# Tuning a nanobody against a Myxococcus M57 metalloprotease

The target is an M57 family metalloprotease from Myxococcus, and the sequence used here may be just one domain of it.

Target sequence: MENEEIISNLIEAGYPAKDIQVINEAVFVGGDTRVTLQASREMLQAPPGSAEHYRTTNLVGPSVTKICLNPSASFNTYPKLSQGLDMAIDNYNALGLRFTFARGPTTGCSANIDMVTTTQDHS

Starting nanobody, a VHH of 116 residues: EVQLVESGGGLVQAGGSLRLSCAASGSISSVRVMGWYRQAPGKQRVVVASILSSGSTKYSNSVKGRFTISRDNAKNTVYLQMNSLKPEDTAVYYCWLLDSGGDKYWGQGTQVTVSS

This is the structural model for those sequences.
Amino acid sequence: MENEEIISNLIEAGYPAKDIQVINEAVFVGGDTRVTLQASREMLQAPPGSAEHYRTTNLVGPSVTKICLNPSASFNTYPKLSQGLDMAIDNYNALGLRFTFARGPTTGCSANIDMVTTTQDHS
Amino acid sequence: EVQLVESGGGLVQAGGSLRLSCAASGSISSVRVMGWYRQAPGKQRVVVASILSSGSTKYSNSVKGRFTISRDNAKNTVYLQMNSLKPEDTAVYYCWLLDSGGDKYWGQGTQVTVSS
Repeated sequence: MENEEIISNLIEAGYPAKDIQVINEAVFVGGDTRVTLQASREMLQAPPGSAEHYRTTNLVGPSVTKICLNPSASFNTYPKLSQGLDMAIDNYNALGLRFTFARGPTTGCSANIDMVTTTQDHS
Repeated sequence: EVQLVESGGGLVQAGGSLRLSCAASGSISSVRVMGWYRQAPGKQRVVVASILSSGSTKYSNSVKGRFTISRDNAKNTVYLQMNSLKPEDTAVYYCWLLDSGGDKYWGQGTQVTVSS
């Protein structure tokens, strides 16, 4: 799923996991800035010493290996969303990349990303 | 709990074939992904192939077309058929499993050595 790649790219680029959310199936930073797949990939191409490096002193270090996606109760009431999340996690984890995603809440999480739905997005 | 038992490694000439096996025992319902990593001397462990519980497969580019991963669901066993082996395939091969909680498990590893 694109969201797992976006989140992985943001963490690799130095964003703090606490500033990342999934809202209505889109990835946001800082509560209101949507990050697209292309934007996340461009952040990885930024040279060291860019504005992103100003934040690296406060970020999850190289020990981040398990990223937990924590869906809200309302998210879980939609079977297609819940099943889609499980399929996306499996497909991403099968690539064997540096980060592993898990459905949370659970133990052993190196990072926690909230997944919420709002009434403002009636899709 | 899930335990992994590997077999099938050994010494083979370049161009030859080997078949690795890995049997998983324990709770079957918690298994989401099985696969193989390898670690060559002095290098990092890298993914070789994986198979989802659905049967969907993924391969690294370096082995695509030469290696085939398969799974026997009745035996909870994953196989790696390795054909057209090259000296670059020399490594310790680890079976791995990912459960529904996002936890990874590895076997003890089996040595594969491909001589020129």

Residues are numbered sequentially along each chain, with no antibody numbering scheme. The site on the target combines a helical face bearing Asp90, Asn91, Asn93, Ala94 and Leu95, a loop at Gly96 and Leu97, and strands carrying Lys66 and Thr100. The nanobody meets it with all three CDR loops and a little framework.

Every structure and binding outcome here is a computational estimate, and none has been measured. Each mutant is built from, and compared with, the best design so far, called the incumbent. All mutations are in the binder.

## 1. p.Lys58Asp

Q: Binder Lys58, in CDR2, rests against target Asn91, Ala94 and Leu95. What happens when it becomes aspartate?

A: Predicted affinity decreases, and the starting design stays. The mutant cannot be placed reliably on the target. Aspartate may be too short to supply the packing that lysine's long chain offers, though the reversed charge could also matter.

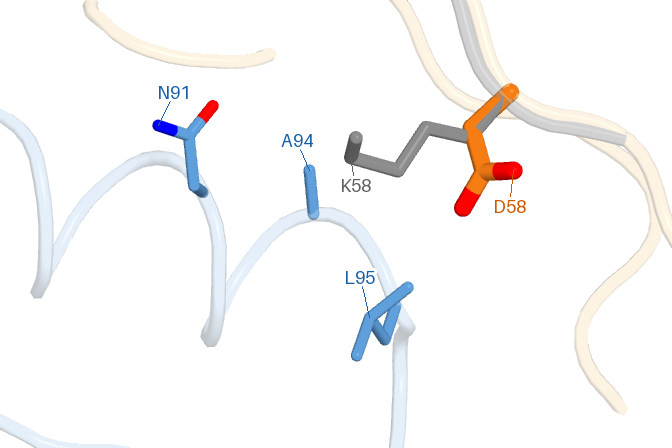
The p.Lys58Asp mutant is laid onto the earlier pose, with the old side chain gray, the new one orange, and target Asn91, Ala94 and Leu95 blue. Only one of the repeated predictions is pictured each time, with dashes for its possible hydrogen bonds; the text goes by what most predictions agree on, which may be fewer bonds.

## 2. p.Arg32Lys/p.Leu52Phe/p.Lys58Tyr/p.Lys104Ser

Q: Binder Arg32 (CDR1) forms a salt bridge with target Asp90. In CDR2, Leu52 touches target Asp90 and Ala94, and Lys58 lies along the same helix, while CDR3's Lys104 grazes target Leu97 and Thr100. How does replacing all four turn out?

A: The combination decreases predicted affinity and is dropped. No dependable pose emerges. Two new aromatic rings might crowd the helix, but no single mutation can be blamed.

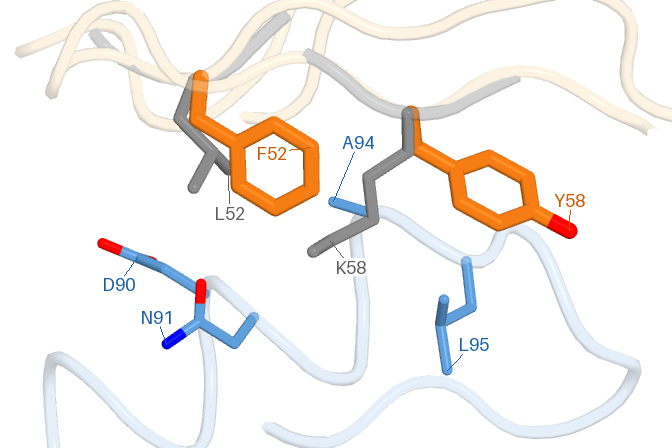
Overlaid on the earlier pose, p.Lys58Tyr and p.Leu52Phe appear with target Asp90, Asn91, Ala94 and Leu95.

## 3. p.Ser100Ala

Q: Binder Ser100, in CDR3, has no consistent contact with the target. Does removing its hydroxyl matter?

A: Predicted affinity is essentially unchanged, so serine stays. Alanine finds no lasting partner either, which suggests this side chain contributes little to the interface.

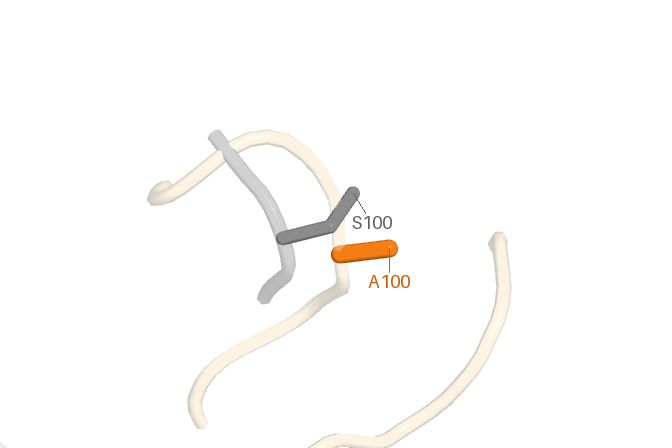
The p.Ser100Ala site is shown with the old binder laid onto the new pose and no target residue near enough to draw.

## 4. p.Leu52Ile

Q: Binder Leu52 sits against target Asp90 and Ala94. What comes of swapping it for its isomer, isoleucine?

A: Predicted affinity increases, and this mutant becomes the incumbent. Binder Ile52 still meets target Asp90 but no longer Ala94, so the contacts do not explain the gain. Branching closer to the backbone may help steady CDR2.

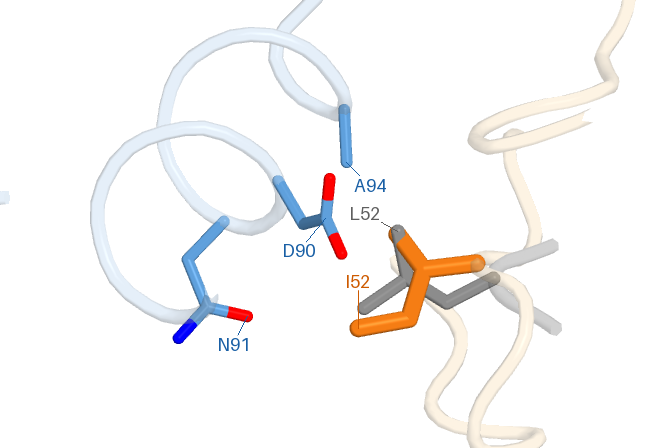
The p.Leu52Ile mutation is shown with target Asp90, Asn91 and Ala94.

## 5. p.Ser53Asp

Q: Binder Ser53, in CDR2, only brushes target Asp90. How does aspartate fare here?

A: It decreases predicted affinity and is not kept. The new carboxylate lies near that of target Asp90, and repulsion probably outweighs a contact gained between binder Trp96 and target Ala94.

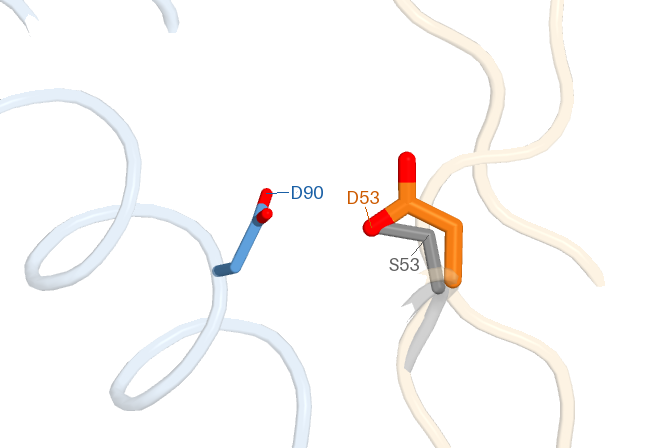
The p.Ser53Asp mutation is shown with target Asp90.

## 6. p.Arg32Ser/p.Ser53Asp/p.Asp103Glu/p.Lys104Val

Q: Binder Arg32 pairs with target Asp90, and CDR3's Asp103 forms a salt bridge with target Lys66. Binder Ser53 skims target Asp90, as binder Lys104 does target Leu97 and Thr100. What if all four change?

A: Predicted affinity decreases sharply, and the incumbent stands. There is no trustworthy pose to inspect. Removing a positive partner for target Asp90 while adding a nearby acid is a plausible cause, although the CDR3 mutations may contribute.

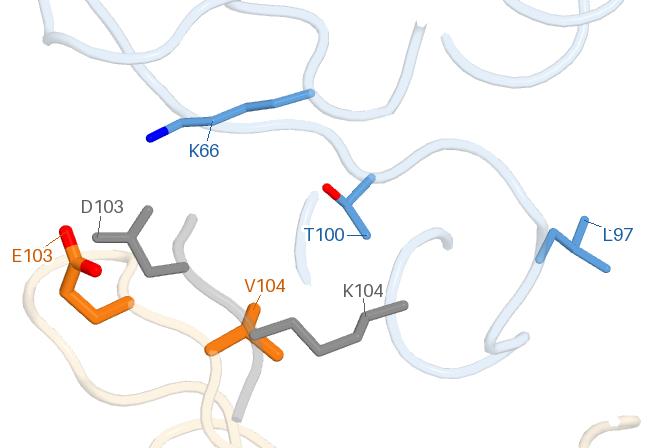
Laid onto the earlier pose, p.Lys104Val and p.Asp103Glu appear with target Lys66, Leu97 and Thr100.

## 7. p.Trp96Gln

Q: Binder Trp96, in CDR3, leans on Gly96 in the target's loop. What follows when its large ring gives way to polar glutamine?

A: The result is an increase in predicted affinity, so p.Trp96Gln joins p.Leu52Ile in the incumbent. Glutamine itself makes no persistent target contact. Elsewhere, binder Lys104 now packs against target Thr100 and hydrogen-bonds to it, while framework Tyr37 loses a hydrogen bond to the backbone of target Gly96. Removing the ring may let CDR3 settle more favorably against the strand.

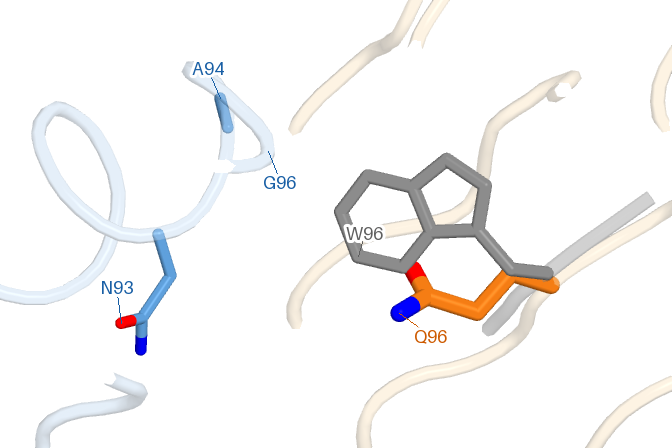
The p.Trp96Gln mutation is shown with target Asn93, Ala94 and Gly96.

## 8. p.Ser50Ala

Q: Binder Ser50, in CDR2, touches target Ala94 and hydrogen-bonds to its backbone. What does alanine do in its place?

A: Predicted affinity holds about level, and the incumbent is retained. Alanine keeps the packing without the hydrogen bond, and binder Lys58 loses contact with target Ala94 and Leu95. The bond seems dispensable, perhaps because it only replaces one that serine could make with water.

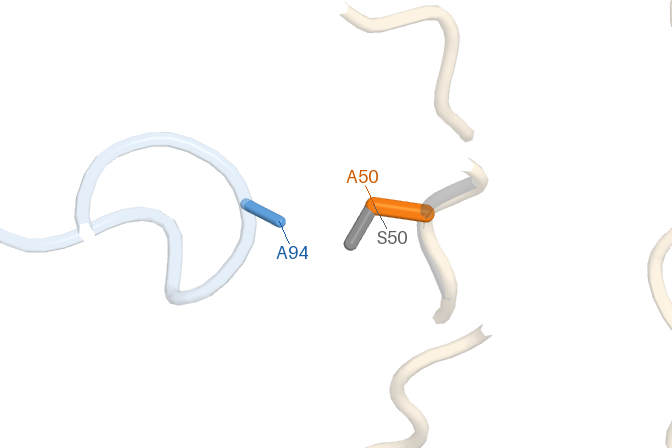
With the old binder laid onto the new pose, p.Ser50Ala appears beside target Ala94.

## 9. p.Ser50Met/p.Ile52Val/p.Ser54Phe/p.Ser56Thr

Q: Within CDR2, Ser50 bonds to target Ala94, Ile52 meets target Asp90, Ser54 has no regular partner, and Ser56 just reaches target Asn91. How does this remodelled loop compare?

A: Predicted affinity decreases, and none of the four is kept. Binder Met50, Val52 and Thr56 have the same neighbors as before, though the hydrogen bond is gone. Binder Phe54 adds packing with target Met87, and CDR1's Val33 with target Asp90. These added contacts do not account for the decrease, and the cause remains unresolved.

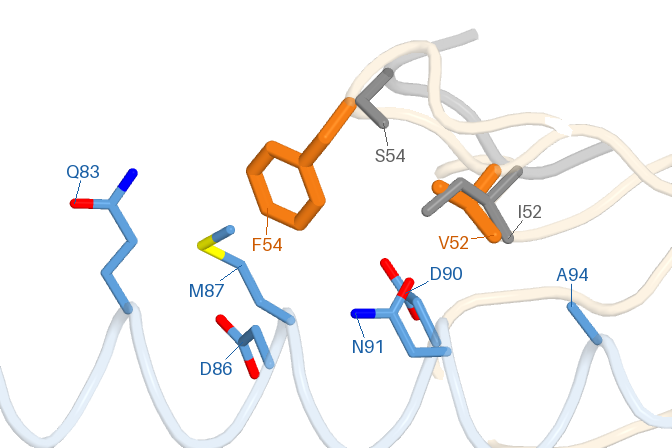
The p.Ile52Val and p.Ser54Phe mutations appear with target residues including Met87, Asp90, Asn91 and Ala94.

## 10. p.Gly101Asp

Q: Binder Gly101, in CDR3, hydrogen-bonds through its backbone to target Lys66. What is the effect of giving it an acidic side chain?

A: There is no clear change in predicted affinity, so the incumbent keeps glycine. Aspartate preserves the backbone bond and adds a hydrogen bond to target Thr106. The cost of drawing a charge out of water may offset that gain.

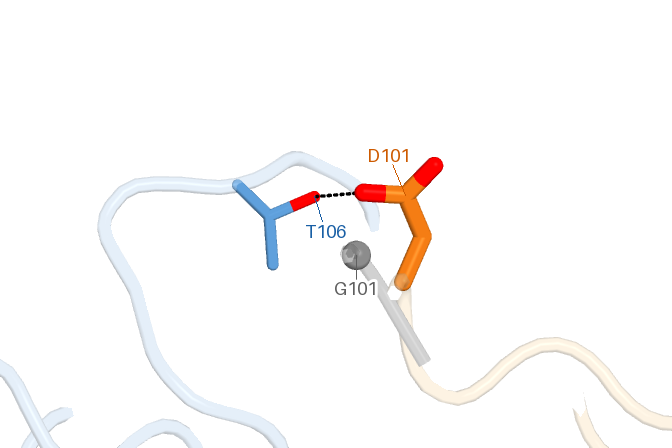
The p.Gly101Asp mutation is shown with target Thr106.

## 11. p.Arg32Lys/p.Ser50Tyr/p.Ser56Leu/p.Gly101Ile

Q: Binder Arg32 both packs and pairs with target Asp90. Binder Ser50 and Gly101 hydrogen-bond to target Ala94 and Lys66 respectively, and binder Ser56 grazes target Asn91. What do a lysine and three bulkier residues bring?

A: They bring a large decrease in predicted affinity and are discarded. The binding pose is uncertain. Tyrosine may not fit where serine sat against the helix, but this mutant cannot separate that from the other changes.

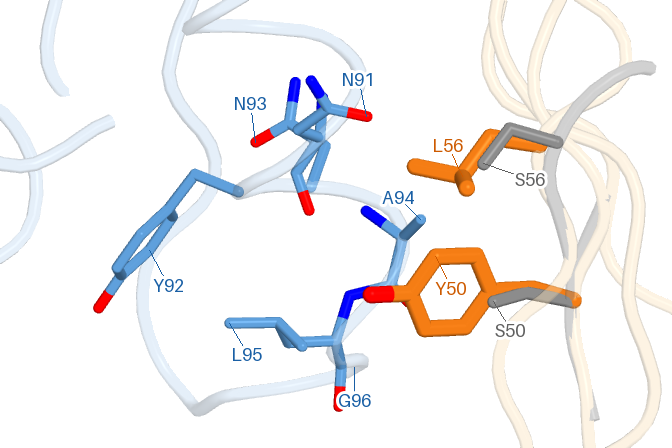
Superimposed on the earlier pose, p.Ser50Tyr and p.Ser56Leu appear with the target stretch from Asn91 to Gly96.

## 12. p.Arg32Gln

Q: Binder Arg32 lies against target Asp90 and forms a salt bridge with it. How does neutral glutamine compare?

A: Predicted affinity decreases steeply, so arginine stays. Glutamine hydrogen-bonds to target Asp90 and Asn93, and binder Val33 gains contact with that same asparagine. These neutral interactions apparently cannot replace arginine's charge and reach.

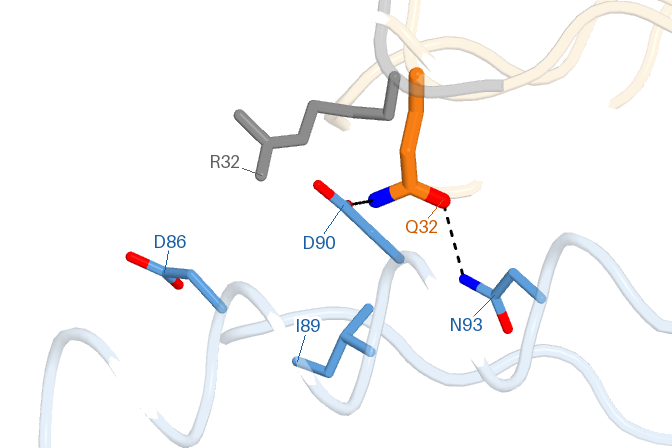
The p.Arg32Gln mutation is shown with target Asp86, Ile89, Asp90 and Asn93.

## 13. p.Ser53Lys

Q: Binder Ser53 makes only glancing contact with target Asp90. What does a positive charge do here?

A: Predicted affinity stays about where it was, and the incumbent remains. Lysine also merely brushes target Asp90, forming no salt bridge. Taken with mutant 5, this suggests that an acid here is penalized, while a flexible lysine can stay mostly in water and gain little.

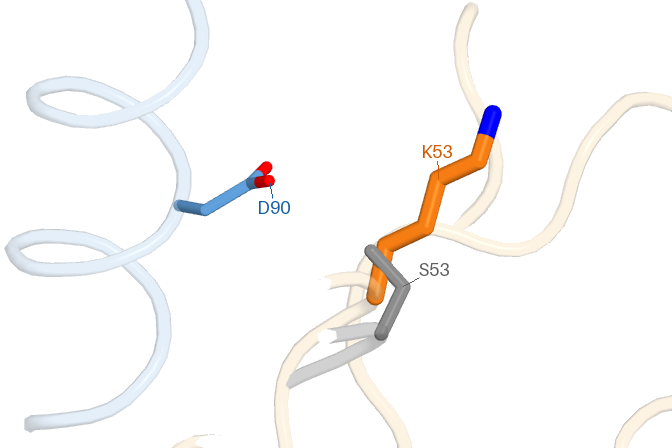
The p.Ser53Lys mutation is shown with target Asp90.

## 14. p.Leu98Asp

Q: Binder Leu98, in CDR3, nestles against target Asn93 and Thr100, both polar. How does aspartate do between them?

A: A large decrease in predicted affinity rules it out. Aspartate scarcely reaches target Asn93 and loses Thr100. Polar residues also offer surfaces for packing, and these seem to suit a nonpolar neighbor better than a short, charged one.

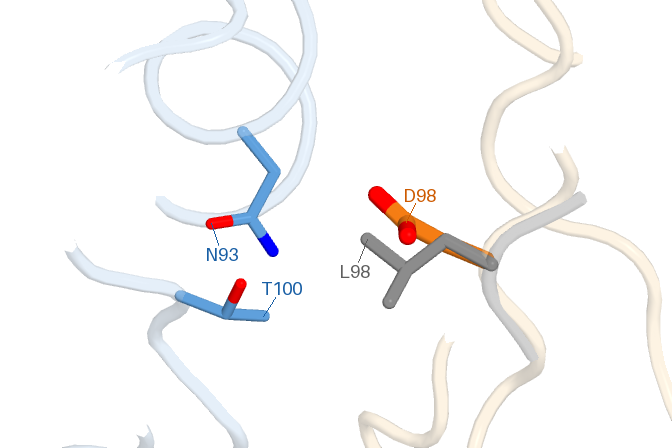
The p.Leu98Asp mutation is shown with target Asn93 and Thr100.

## 15. p.Ser50Arg

Q: Binder Ser50 contacts target Ala94 and bonds to its backbone. What happens with arginine, another hydrogen-bond donor?

A: Predicted affinity decreases greatly, leaving the incumbent in place. No convincing complex is predicted. Since alanine is tolerated here, the likeliest reading is that a long, charged side chain has too little room.

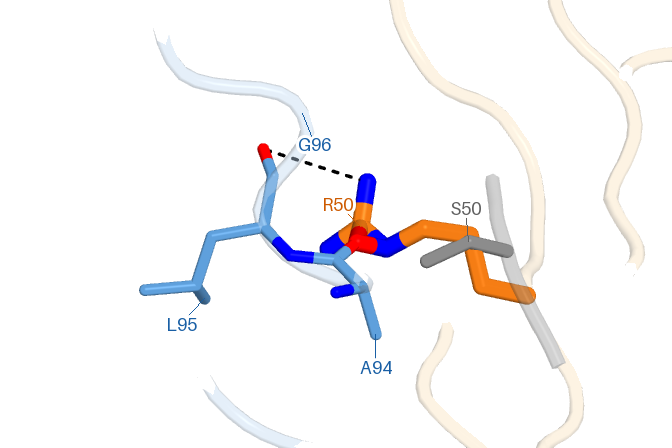
The p.Ser50Arg mutation is shown with target Ala94, Leu95 and Gly96.

## 16. p.Val33Leu/p.Lys58Trp/p.Gly101Tyr/p.Gly102Asp

Q: Binder Val33 touches target Ala94, and binder Lys58 touches target Ala94 and Leu95. In CDR3, the Gly101 backbone bonds to target Lys66, while Gly102 skirts target Lys66, Thr100 and Ala102. What if all four grow larger?

A: The mutant shows a steep decrease in predicted affinity and is set aside. Its position on the target is unresolved. Crowding at the helix and the loss of two flexible glycines are both possible explanations.

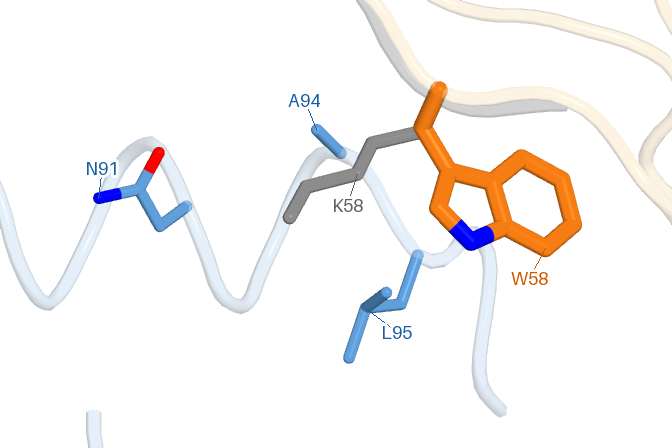
Placed on the earlier pose, p.Lys58Trp appears with target Asn91, Ala94 and Leu95.

## 17. p.Asp103Arg

Q: Binder Asp103 forms a salt bridge with target Lys66. What does substituting arginine do?

A: It sharply decreases predicted affinity, so aspartate is retained. Although no reliable pose is available, the chemistry suggests that an attraction has become a repulsion between two positive charges.

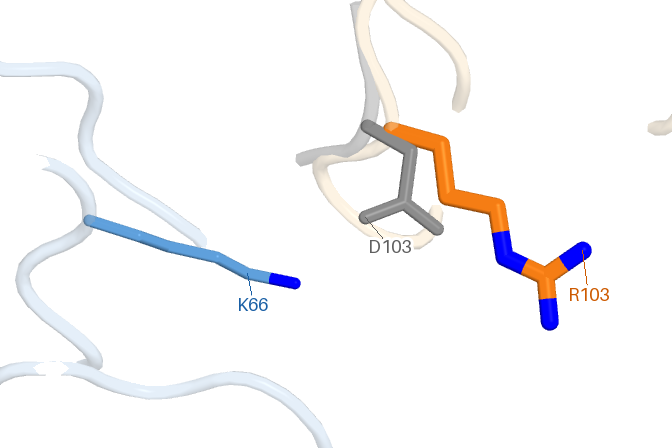
Overlaid on the earlier pose, p.Asp103Arg appears with target Lys66.

## 18. p.Ser50Ala/p.Ser53Lys/p.Leu98Ile/p.Gly101Asp

Q: Binder Ser50 bonds to target Ala94, binder Ser53 brushes target Asp90, binder Leu98 rests on target Asn93 and Thr100, and binder Gly101 bonds to target Lys66. What happens when three previously tried mutations are combined with p.Leu98Ile?

A: Predicted affinity increases, and all four enter the incumbent. In CDR2, Ala50 packs against target Ala94, Lys53 stays at the fringe of target Asp90, and Lys58 gains a hydrogen bond to target Asn91. In CDR3, Ile98 touches target Asn93, while Asp101 keeps the backbone bond and adds a hydrogen bond to target Thr106. Binder Val33 also picks up target Asp90.

Three of these mutations make little difference singly, but p.Leu98Ile is never tried alone. The gain could come from isoleucine or from the mutations acting together.

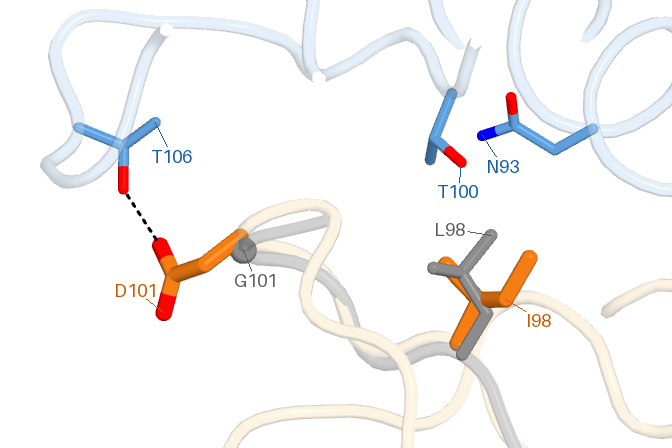
The p.Gly101Asp and p.Leu98Ile mutations appear with target Asn93, Thr100 and Thr106.

## The final design

Mutant 18 is the overall best, with a large increase in predicted affinity over the start and an interface modelled with moderate confidence. It carries p.Ser50Ala/p.Leu52Ile/p.Ser53Lys/p.Trp96Gln/p.Leu98Ile/p.Gly101Asp.

Final sequence: EVQLVESGGGLVQAGGSLRLSCAASGSISSVRVMGWYRQAPGKQRVVVAAIIKSGSTKYSNSVKGRFTISRDNAKNTVYLQMNSLKPEDTAVYYCQLIDSDGDKYWGQGTQVTVSS

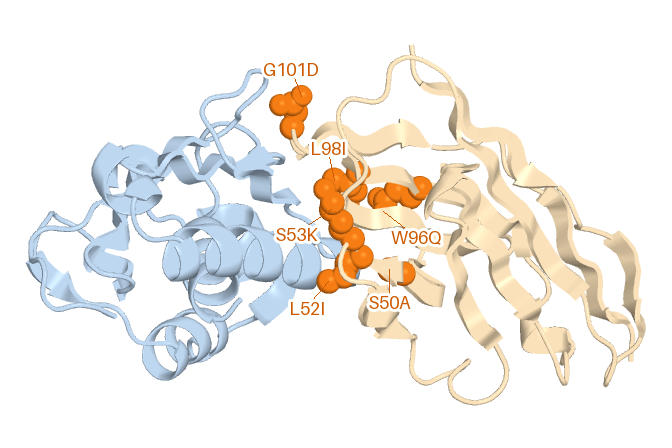
The whole final complex shows the target in pale blue and the binder in pale orange, with side chains that differ from the start as orange spheres.

## What this target wants from a binder

The predictions favor two charge pairs: binder Arg32 with target Asp90, and binder Asp103 with target Lys66. They also favor a branched nonpolar side chain at binder position 98, against target Asn93.

Along the target helix, the preferred binder residues are a small serine or alanine at 50, isoleucine at 52 and lysine at 58. Binder Val33 adds packing there, while framework Tyr37 and Val47 cover target Gly96. At binder position 96, glutamine is favored over tryptophan, possibly because it lets binder Lys104 engage target Thr100.

The changes to avoid in the binder are an aspartate at 53, 58 or 98, a bulky residue at 50, loss of the charge at 32 and reversal of the charge at 103. An extra hydrogen bond or packing contact is not, on its own, a dependable sign of higher predicted affinity.